Target, a NUDIX domain-containing protein from a Nitrososphaerota archaeon: MARKREYPMLPMVGAGALIYKGNSVLLVKRNNEPNKGKWALPGGVVKVGERVEDAARREVKEEVGLEIRLEGLLDVLDDIHYDGKGRVLYHYVLVSYLASSQGGKVKLNGESEEYEWFSPTEVRSIFATDNTKKVVQRYLDRPR

Starting design, a 67-residue minibinder: DDEDEEDEDEEELQSFFQILLQIFKEEGVSEETLRKLFEAAFAQLQQQGKPDLVEKYYRMMERELSQ

In silico complex, binder last:
Amino acid sequence: MARKREYPMLPMVGAGALIYKGNSVLLVKRNNEPNKGKWALPGGVVKVGERVEDAARREVKEEVGLEIRLEGLLDVLDDIHYDGKGRVLYHYVLVSYLASSQGGKVKLNGESEEYEWFSPTEVRSIFATDNTKKVVQRYLDRPR
Amino acid sequence: DDEDEEDEDEEELQSFFQILLQIFKEEGVSEETLRKLFEAAFAQLQQQGKPDLVEKYYRMMERELSQ
């Protein structure tokens, strides 16, 4: 059964990846609510019975056409949006992995209309989701 | 009818717990982070008008977080 996106009974779990190449990270511009029009990590909903890391790889491949190697968890954050009456309209638990590109060219699948490789430091200044800014800051703060 | 909806609700609850516990056990998420995630989901569930499901969730959450 398809789970309801609006006013869900429980949070939906999303999985995605901060994909780096050299000194840049890949973001996509969201085409759907919540956060429509903001830059975010590529990713999507974890399916029933699917492991979270497999969801991240699948969604990245589907959305941006890249094969990736997961290099560890960066963060797990709530993303909660309320309606005008204070009810929870959207609620996601967002699982974000660090990943390197294993090859391929970015090919968008129509769920996102735009992509861009950003310097991680410039992400604080673009129209990105709060969760994306936090995840990129975690990446910048990691020991090298 | 109500019983069928309750079975689907039960499956969603179990799936949610399974996913979060996988993340906690396998990805190294802190107990503090896990607690926050479960408590936020509980607050959302309380808005759904399903008191039996709320009670079940609470018991499951306490079992996992009271260690």

The target site was a largely hydrophobic face of strands carrying Val13, Val76, Asp78, His91, Val93, Val95 and Tyr97. It was flanked by a loop running from Pro8 to Pro11 and by a patch formed by Arg51, Val52 and Glu53. The binder laid its first two helices across this face, while its third reached the loop. All structures and binding outcomes here were computed, and none came from an assay.

With Ala40Asn + Lys56Phe made in the starting design, the binder was predicted to bind worse. Ala40 had only grazed the target, whereas Asn40 hydrogen-bonded to target Asp78. Position 56 made no lasting contact as either residue, but binder Leu53 and Tyr57 came away from target Met9 and Leu10, which may have outweighed the new bond.

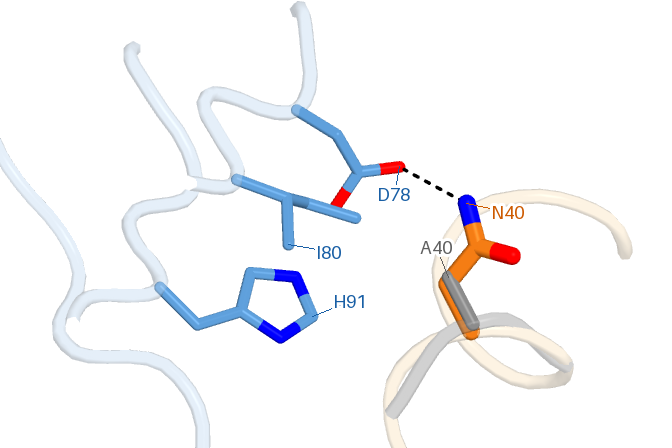
Ala40Asn beside target Asp78, Ile80 and His91, with the old side chain gray, the new one orange and target residues blue. Here and below, any dashes link polar atoms that lie close in one sampled model; the text counts only contacts that most of the models share.

Engineered into the starting design, Lys36Gln + Gln48Ala + Tyr57Leu greatly loosened predicted binding. Ala48 still lay against target Met9, and Gln36 gave up only a faint contact with target Asp78. Leu57, however, no longer reached target Leu10, so removing the long aromatic side chain was a plausible cause.

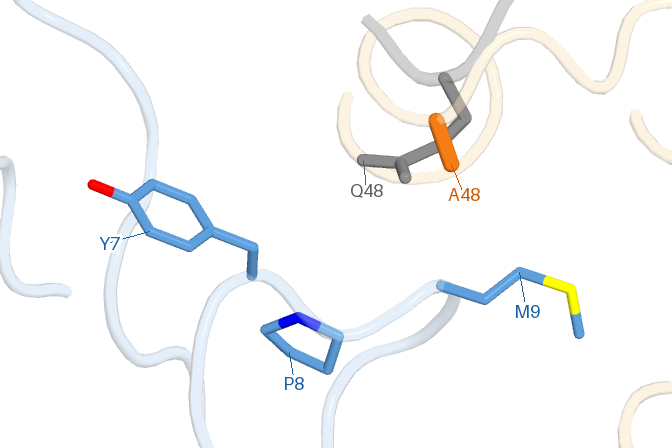
Gln48Ala near target Tyr7, Pro8 and Met9.

The Glu12Gln + Leu45Pro + Gln48Asp form gripped the target far less tightly in the prediction. All three original residues had rested on target Met9. Gln12 now only brushed the loop and had left target Arg3, while Pro45 and Asp48 lost steady contact altogether. Proline may also have distorted the second helix.

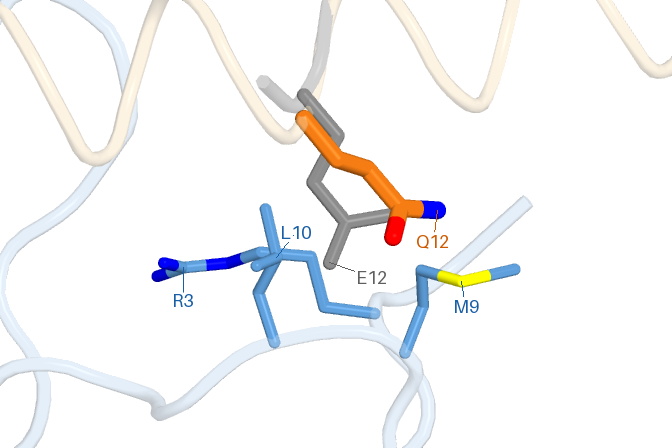
Glu12Gln with target Arg3, Met9 and Leu10.

The binder with Glu12Met + Leu37Ala + Gln44Asp was expected to bind far less avidly than the starting design. No reliable complex emerged, leaving only the old contacts as a guide. Leu37 had covered target Val76 and Val93, Glu12 had met target Arg3, and Gln44 had hydrogen-bonded to target His91 and the Pro8 backbone. Shorter side chains at 37 and 44 may have left gaps.

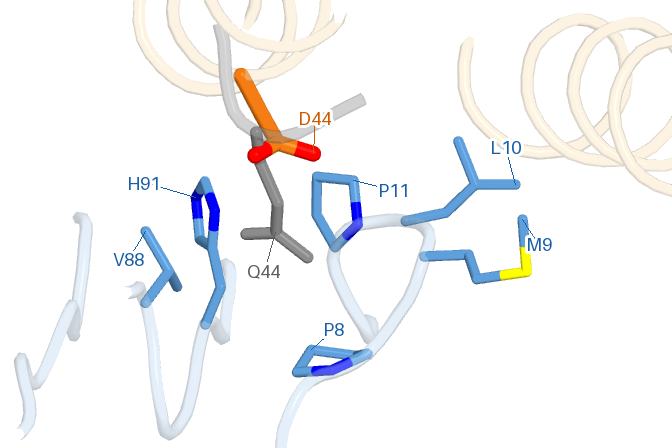
Gln44Asp among target Pro8, Leu10, Val88 and His91.

The predicted affinity of the Glu26Gln + Glu27Lys + Ala40Phe variant came out far behind, and its placement was uncertain. Glu26 had formed a salt bridge with target Arg51, and Glu27 a hydrogen bond with target Tyr97. Both acids had sat near target Glu53, but any relief from repulsion was apparently outweighed, perhaps by losing those bonds or by crowding from Phe40.

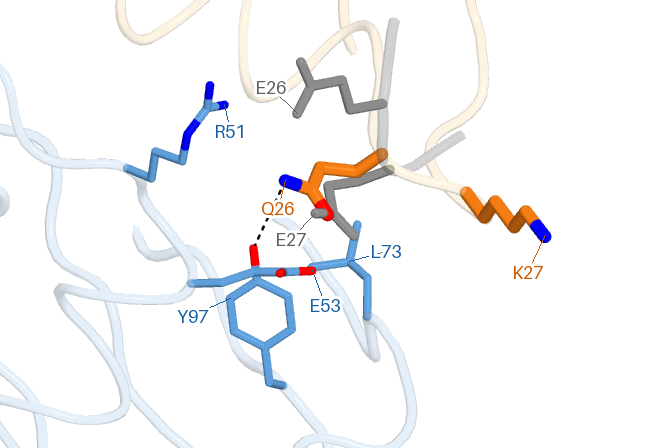
Glu26Gln and Glu27Lys with target Arg51, Glu53, Leu73 and Tyr97.

With Glu8Gln + Leu20Ile + Ala40Pro, the binder was predicted to bind much worse and had no well-defined position on the target. The original residues had played modest parts, Glu8 against target Met1 and the other two at the margin of contact. Proline in the middle of the second helix was the likeliest problem, since it cannot donate a backbone hydrogen bond.

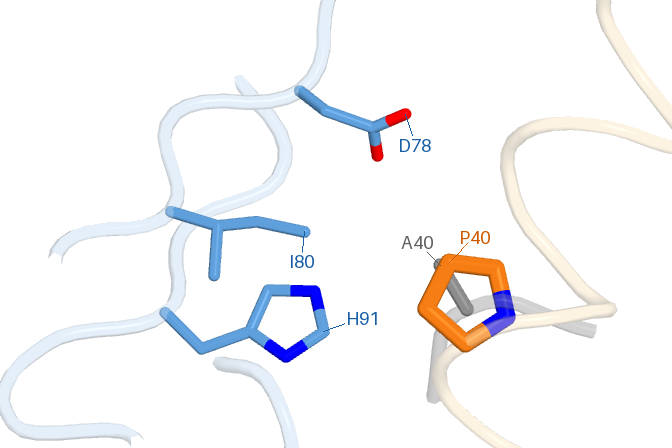
Ala40Pro near target Asp78, Ile80 and His91.

Introducing Leu20Ile + Glu27Pro sharply loosened modelled binding. Neither new residue held on to the target, so position 27 lost its contacts with target Leu73 and Tyr97. Binder Gln22, Ile23 and Glu26 also lost interactions with target Glu53, Val52 and Arg51, respectively, suggesting that this end of the first helix had shifted.

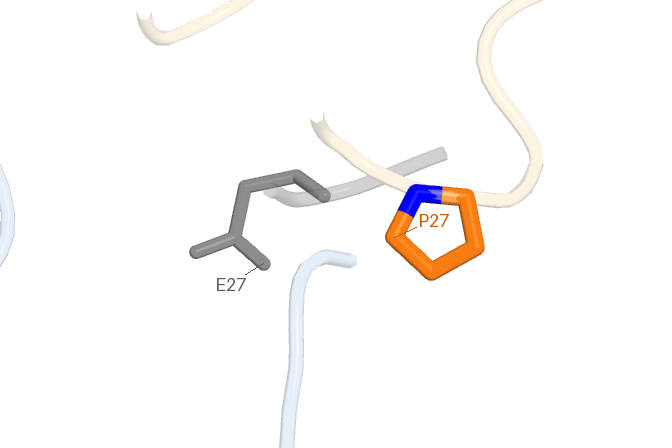
Glu27Pro, with the old binder laid onto the new pose and no target residue near enough to draw.

The Gln22Ile + Glu26Tyr + Ala41Lys form had a far weaker predicted grip and could not be placed with confidence. It removed the Gln22 hydrogen bond to target Glu53 and the Glu26 salt bridge to target Arg51. Ala41 had sat against target Pro11, where a long, charged lysine probably had little room.

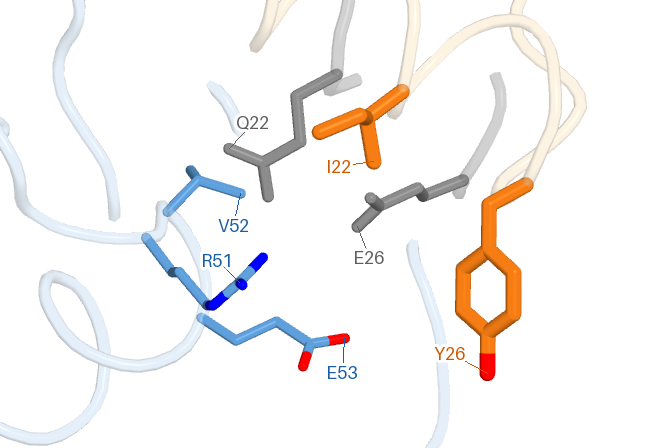
Gln22Ile and Glu26Tyr beside target Arg51, Val52 and Glu53.

The binder with Gln22Asp + Gln44Tyr was expected to bind much less avidly, again without a trustworthy pose. Asp22 would have put a negative charge beside target Glu53, the former hydrogen-bond partner of Gln22. Tyr44 may have been too bulky for the space between target Leu10, Val88 and His91.

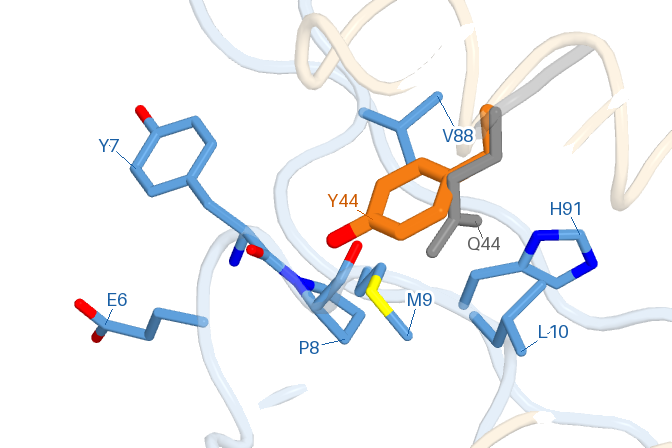
Gln44Tyr, laid onto the earlier design's pose, among target Pro8, Leu10, Val88 and His91.

The predicted affinity of the Glu27Gln + Ala40Asn variant came out ahead, making it the best design so far. Gln27 kept the hydrogen bond to target Tyr97 and replaced a like-charge encounter with target Glu53 by a hydrogen bond. Asn40 again bonded to target Asp78. Neutral amides seemed to suit both acids, though neither change was tested alone. The earlier setback with Asn40 may therefore have come from Lys56Phe.

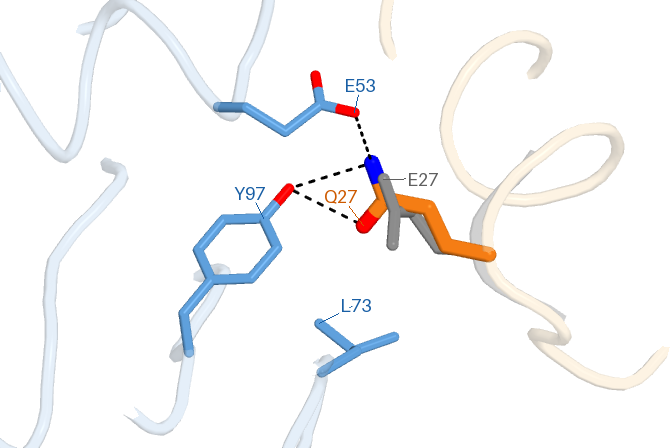
Glu27Gln with target Glu53, Leu73 and Tyr97.

When Ile23Lys + Thr33Ile was added to this new design, predicted binding was far worse and no dependable complex formed. Ile23 had nestled against target Val52 and Val95, whereas Thr33 had merely skimmed target Val76. Burying a lysine charge between valines was the more likely penalty.

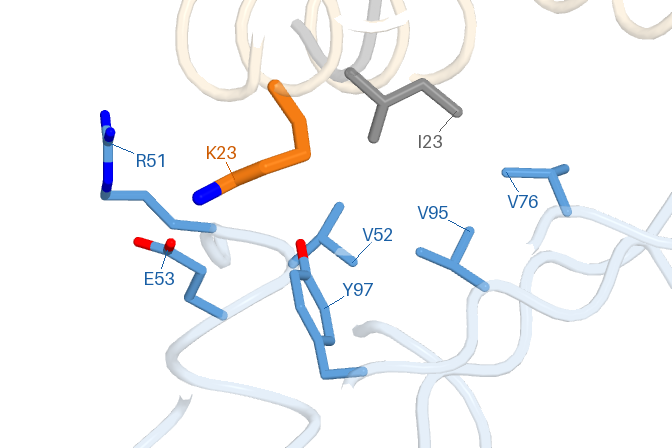
Ile23Lys near target Val52, Glu53, Val95 and Tyr97.

Engineered into the best design so far, Gln44Met + Tyr57Val loosened predicted binding by a wide margin. Met44 fitted against target Pro8, Leu10, Pro11, Val88 and His91, but lacked the glutamine's hydrogen bond to the Pro8 backbone. Val57 lost target Leu10, as Leu57 had. Broader greasy contact at 44 apparently did not make up for these losses.

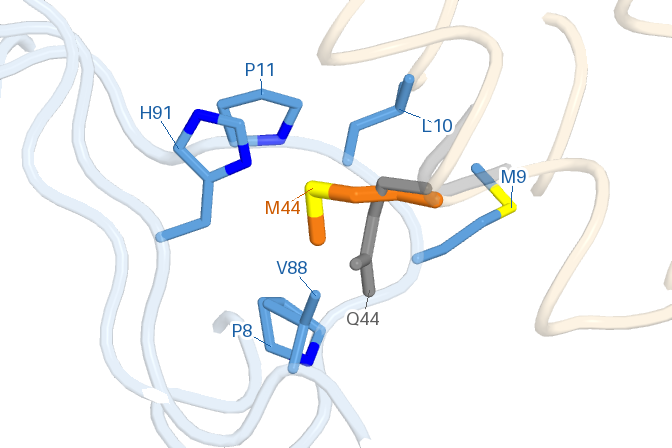
Gln44Met among target Pro8, Leu10, Pro11, Val88 and His91.

The Glu12Lys + Glu26Ala + Leu53Met form was modelled as gripping far less tightly. Lys12 left target Arg3 and Met9, possibly repelled by the arginine. Ala26 could not bridge to target Arg51, and Met53 came off target Met9, while binder Tyr57 lost target Leu10. With both ends of the interface affected, no single cause stood out.

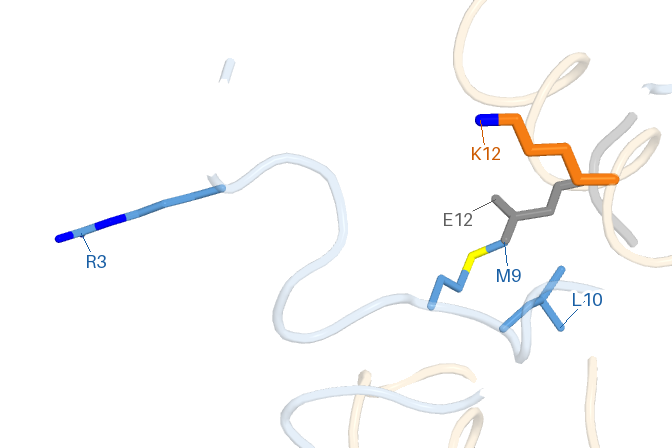
Glu12Lys with target Arg3, Met9 and Leu10.

The binder with Gln44Thr + Gln48Ala + Glu55Ala was expected to bind more avidly, and became the best design so far. Thr44 traded the hydrogen bond to the target Pro8 backbone for one to His91, while lying against both residues. Ala48 stayed on target Met9, and position 55 remained outside the interface. Binder Leu45 gained a backbone-to-backbone hydrogen bond with Met9, and binder Glu12 and Leu13 reached target Leu10. The smaller side chains may together have let the loop settle closer.

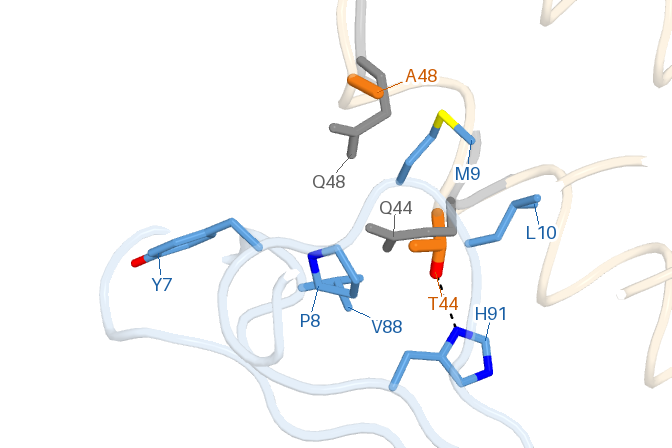
Gln44Thr and Gln48Ala with target Pro8, Met9, Leu10 and His91.

Set against that design, the predicted affinity of the Glu12Gln + Ala41Arg + Thr44Trp variant fell far behind, with no credible pose. Gln12 removed the charge next to target Arg3. Arginine and tryptophan replaced small residues that had fitted against target Pro11, Pro8 and His91, so crowding was a reasonable explanation.

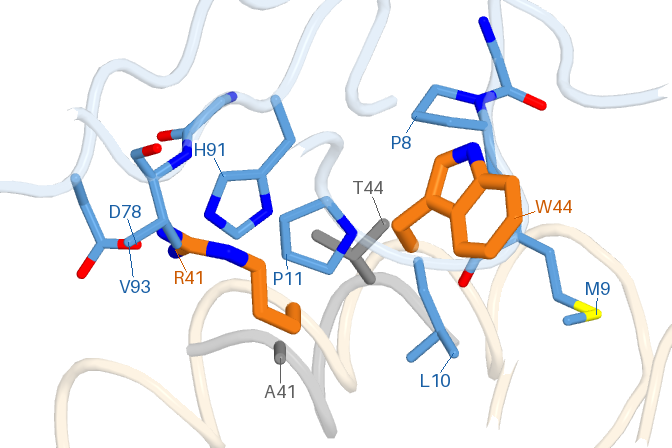
Thr44Trp and Ala41Arg, laid onto the earlier design's pose, near target Pro8, Pro11, Asp78 and His91.

With Leu13Val + Gln22Tyr, the binder was predicted to bind about equally well, and the changes were not kept. Binder Val13 touched target Met9 as well as Leu10. Tyr22 retained the hydrogen bond to target Glu53, added one to Arg51 and leaned on Val52. These gains may have been offset as binder Glu26 lost its salt bridge and Ile19 and Ile23 left target Val46 and Val52.

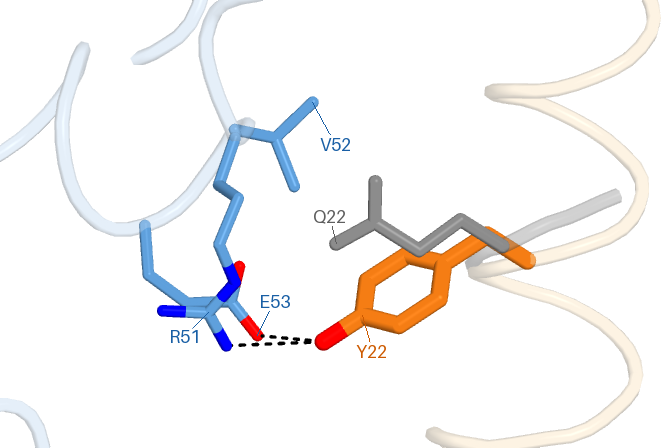
Gln22Tyr beside target Arg51, Val52 and Glu53.

Introducing Glu5Gln + Leu13Val roughly preserved predicted binding, so the best design so far stood. Position 5 stayed clear of the target, and binder Val13 again met target Met9 and Leu10. Binder Ile19 and Ile23 lost the same contacts as before, and Gln22 its hydrogen bond. The shared valine thus seemed to redistribute contacts without net benefit.

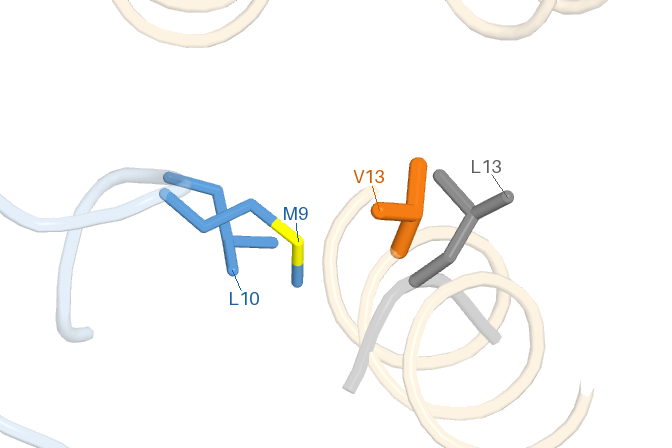
Leu13Val against target Met9 and Leu10.

The Phe16Met + Gln27Phe + Asn40Leu form gripped far less tightly in the prediction, and its position was unresolved. It removed the aromatic ring lying on target Pro11 and Val13, along with the amides bonding to target Glu53, Tyr97 and Asp78. Hydrophobic replacements could not supply those bonds, which probably contributed.

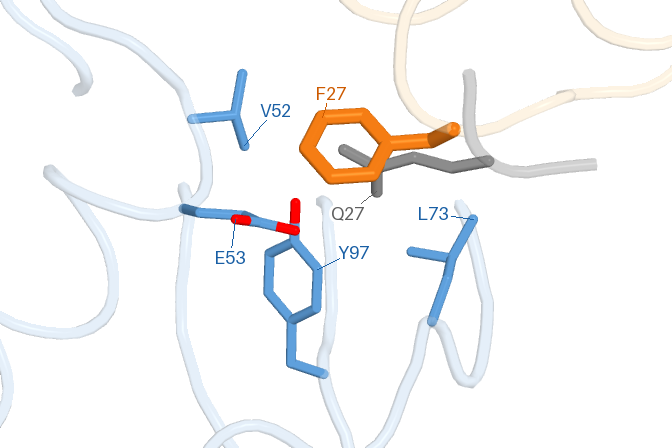
Gln27Phe near target Val52, Glu53, Leu73 and Tyr97.

The best design overall carried Glu27Gln + Ala40Asn + Gln44Thr + Gln48Ala + Glu55Ala. It was predicted to bind far better than the start, with a confidently modelled interface.

Final design: DDEDEEDEDEEELQSFFQILLQIFKEQGVSEETLRKLFENAFATLQQAGKPDLVAKYYRMMERELSQ

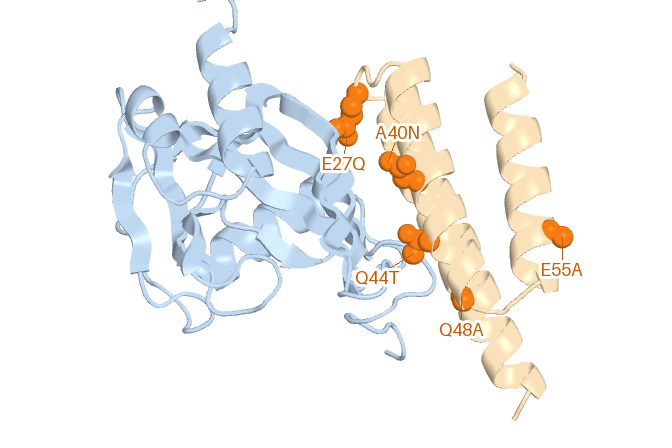
The whole final complex, with the target pale blue, the binder pale orange and side chains that differ from the start as orange spheres.

The predictions favored a hydrophobic center, with binder Phe16, Ile19, Ile23 and Leu37 covering the valine-rich target face. Around the target's Met9 and Leu10, they favored Leu45, Leu53 and a long aromatic side chain at 57, with leucine or valine at 13. Small residues suited the close approach to that loop: Ala41, Ala48, and Thr44 bonding to target His91.

At the polar edges, the favored design offered neutral amides to the target's acids, Gln27 to Glu53 and Asn40 to Asp78, with glutamine at 22, where tyrosine was also tolerated. It kept Glu12 and Glu26 near target Arg3 and Arg51, although the Arg51 bridge was not indispensable. Variants were predicted to fare poorly with proline at 27, 40 or 45, positive charge at 12, 23 or 41, aromatic bulk at 44, an acid at 22, or a shortened side chain at 57. Because changes always came in groups, these preferences remained inferences about individual positions.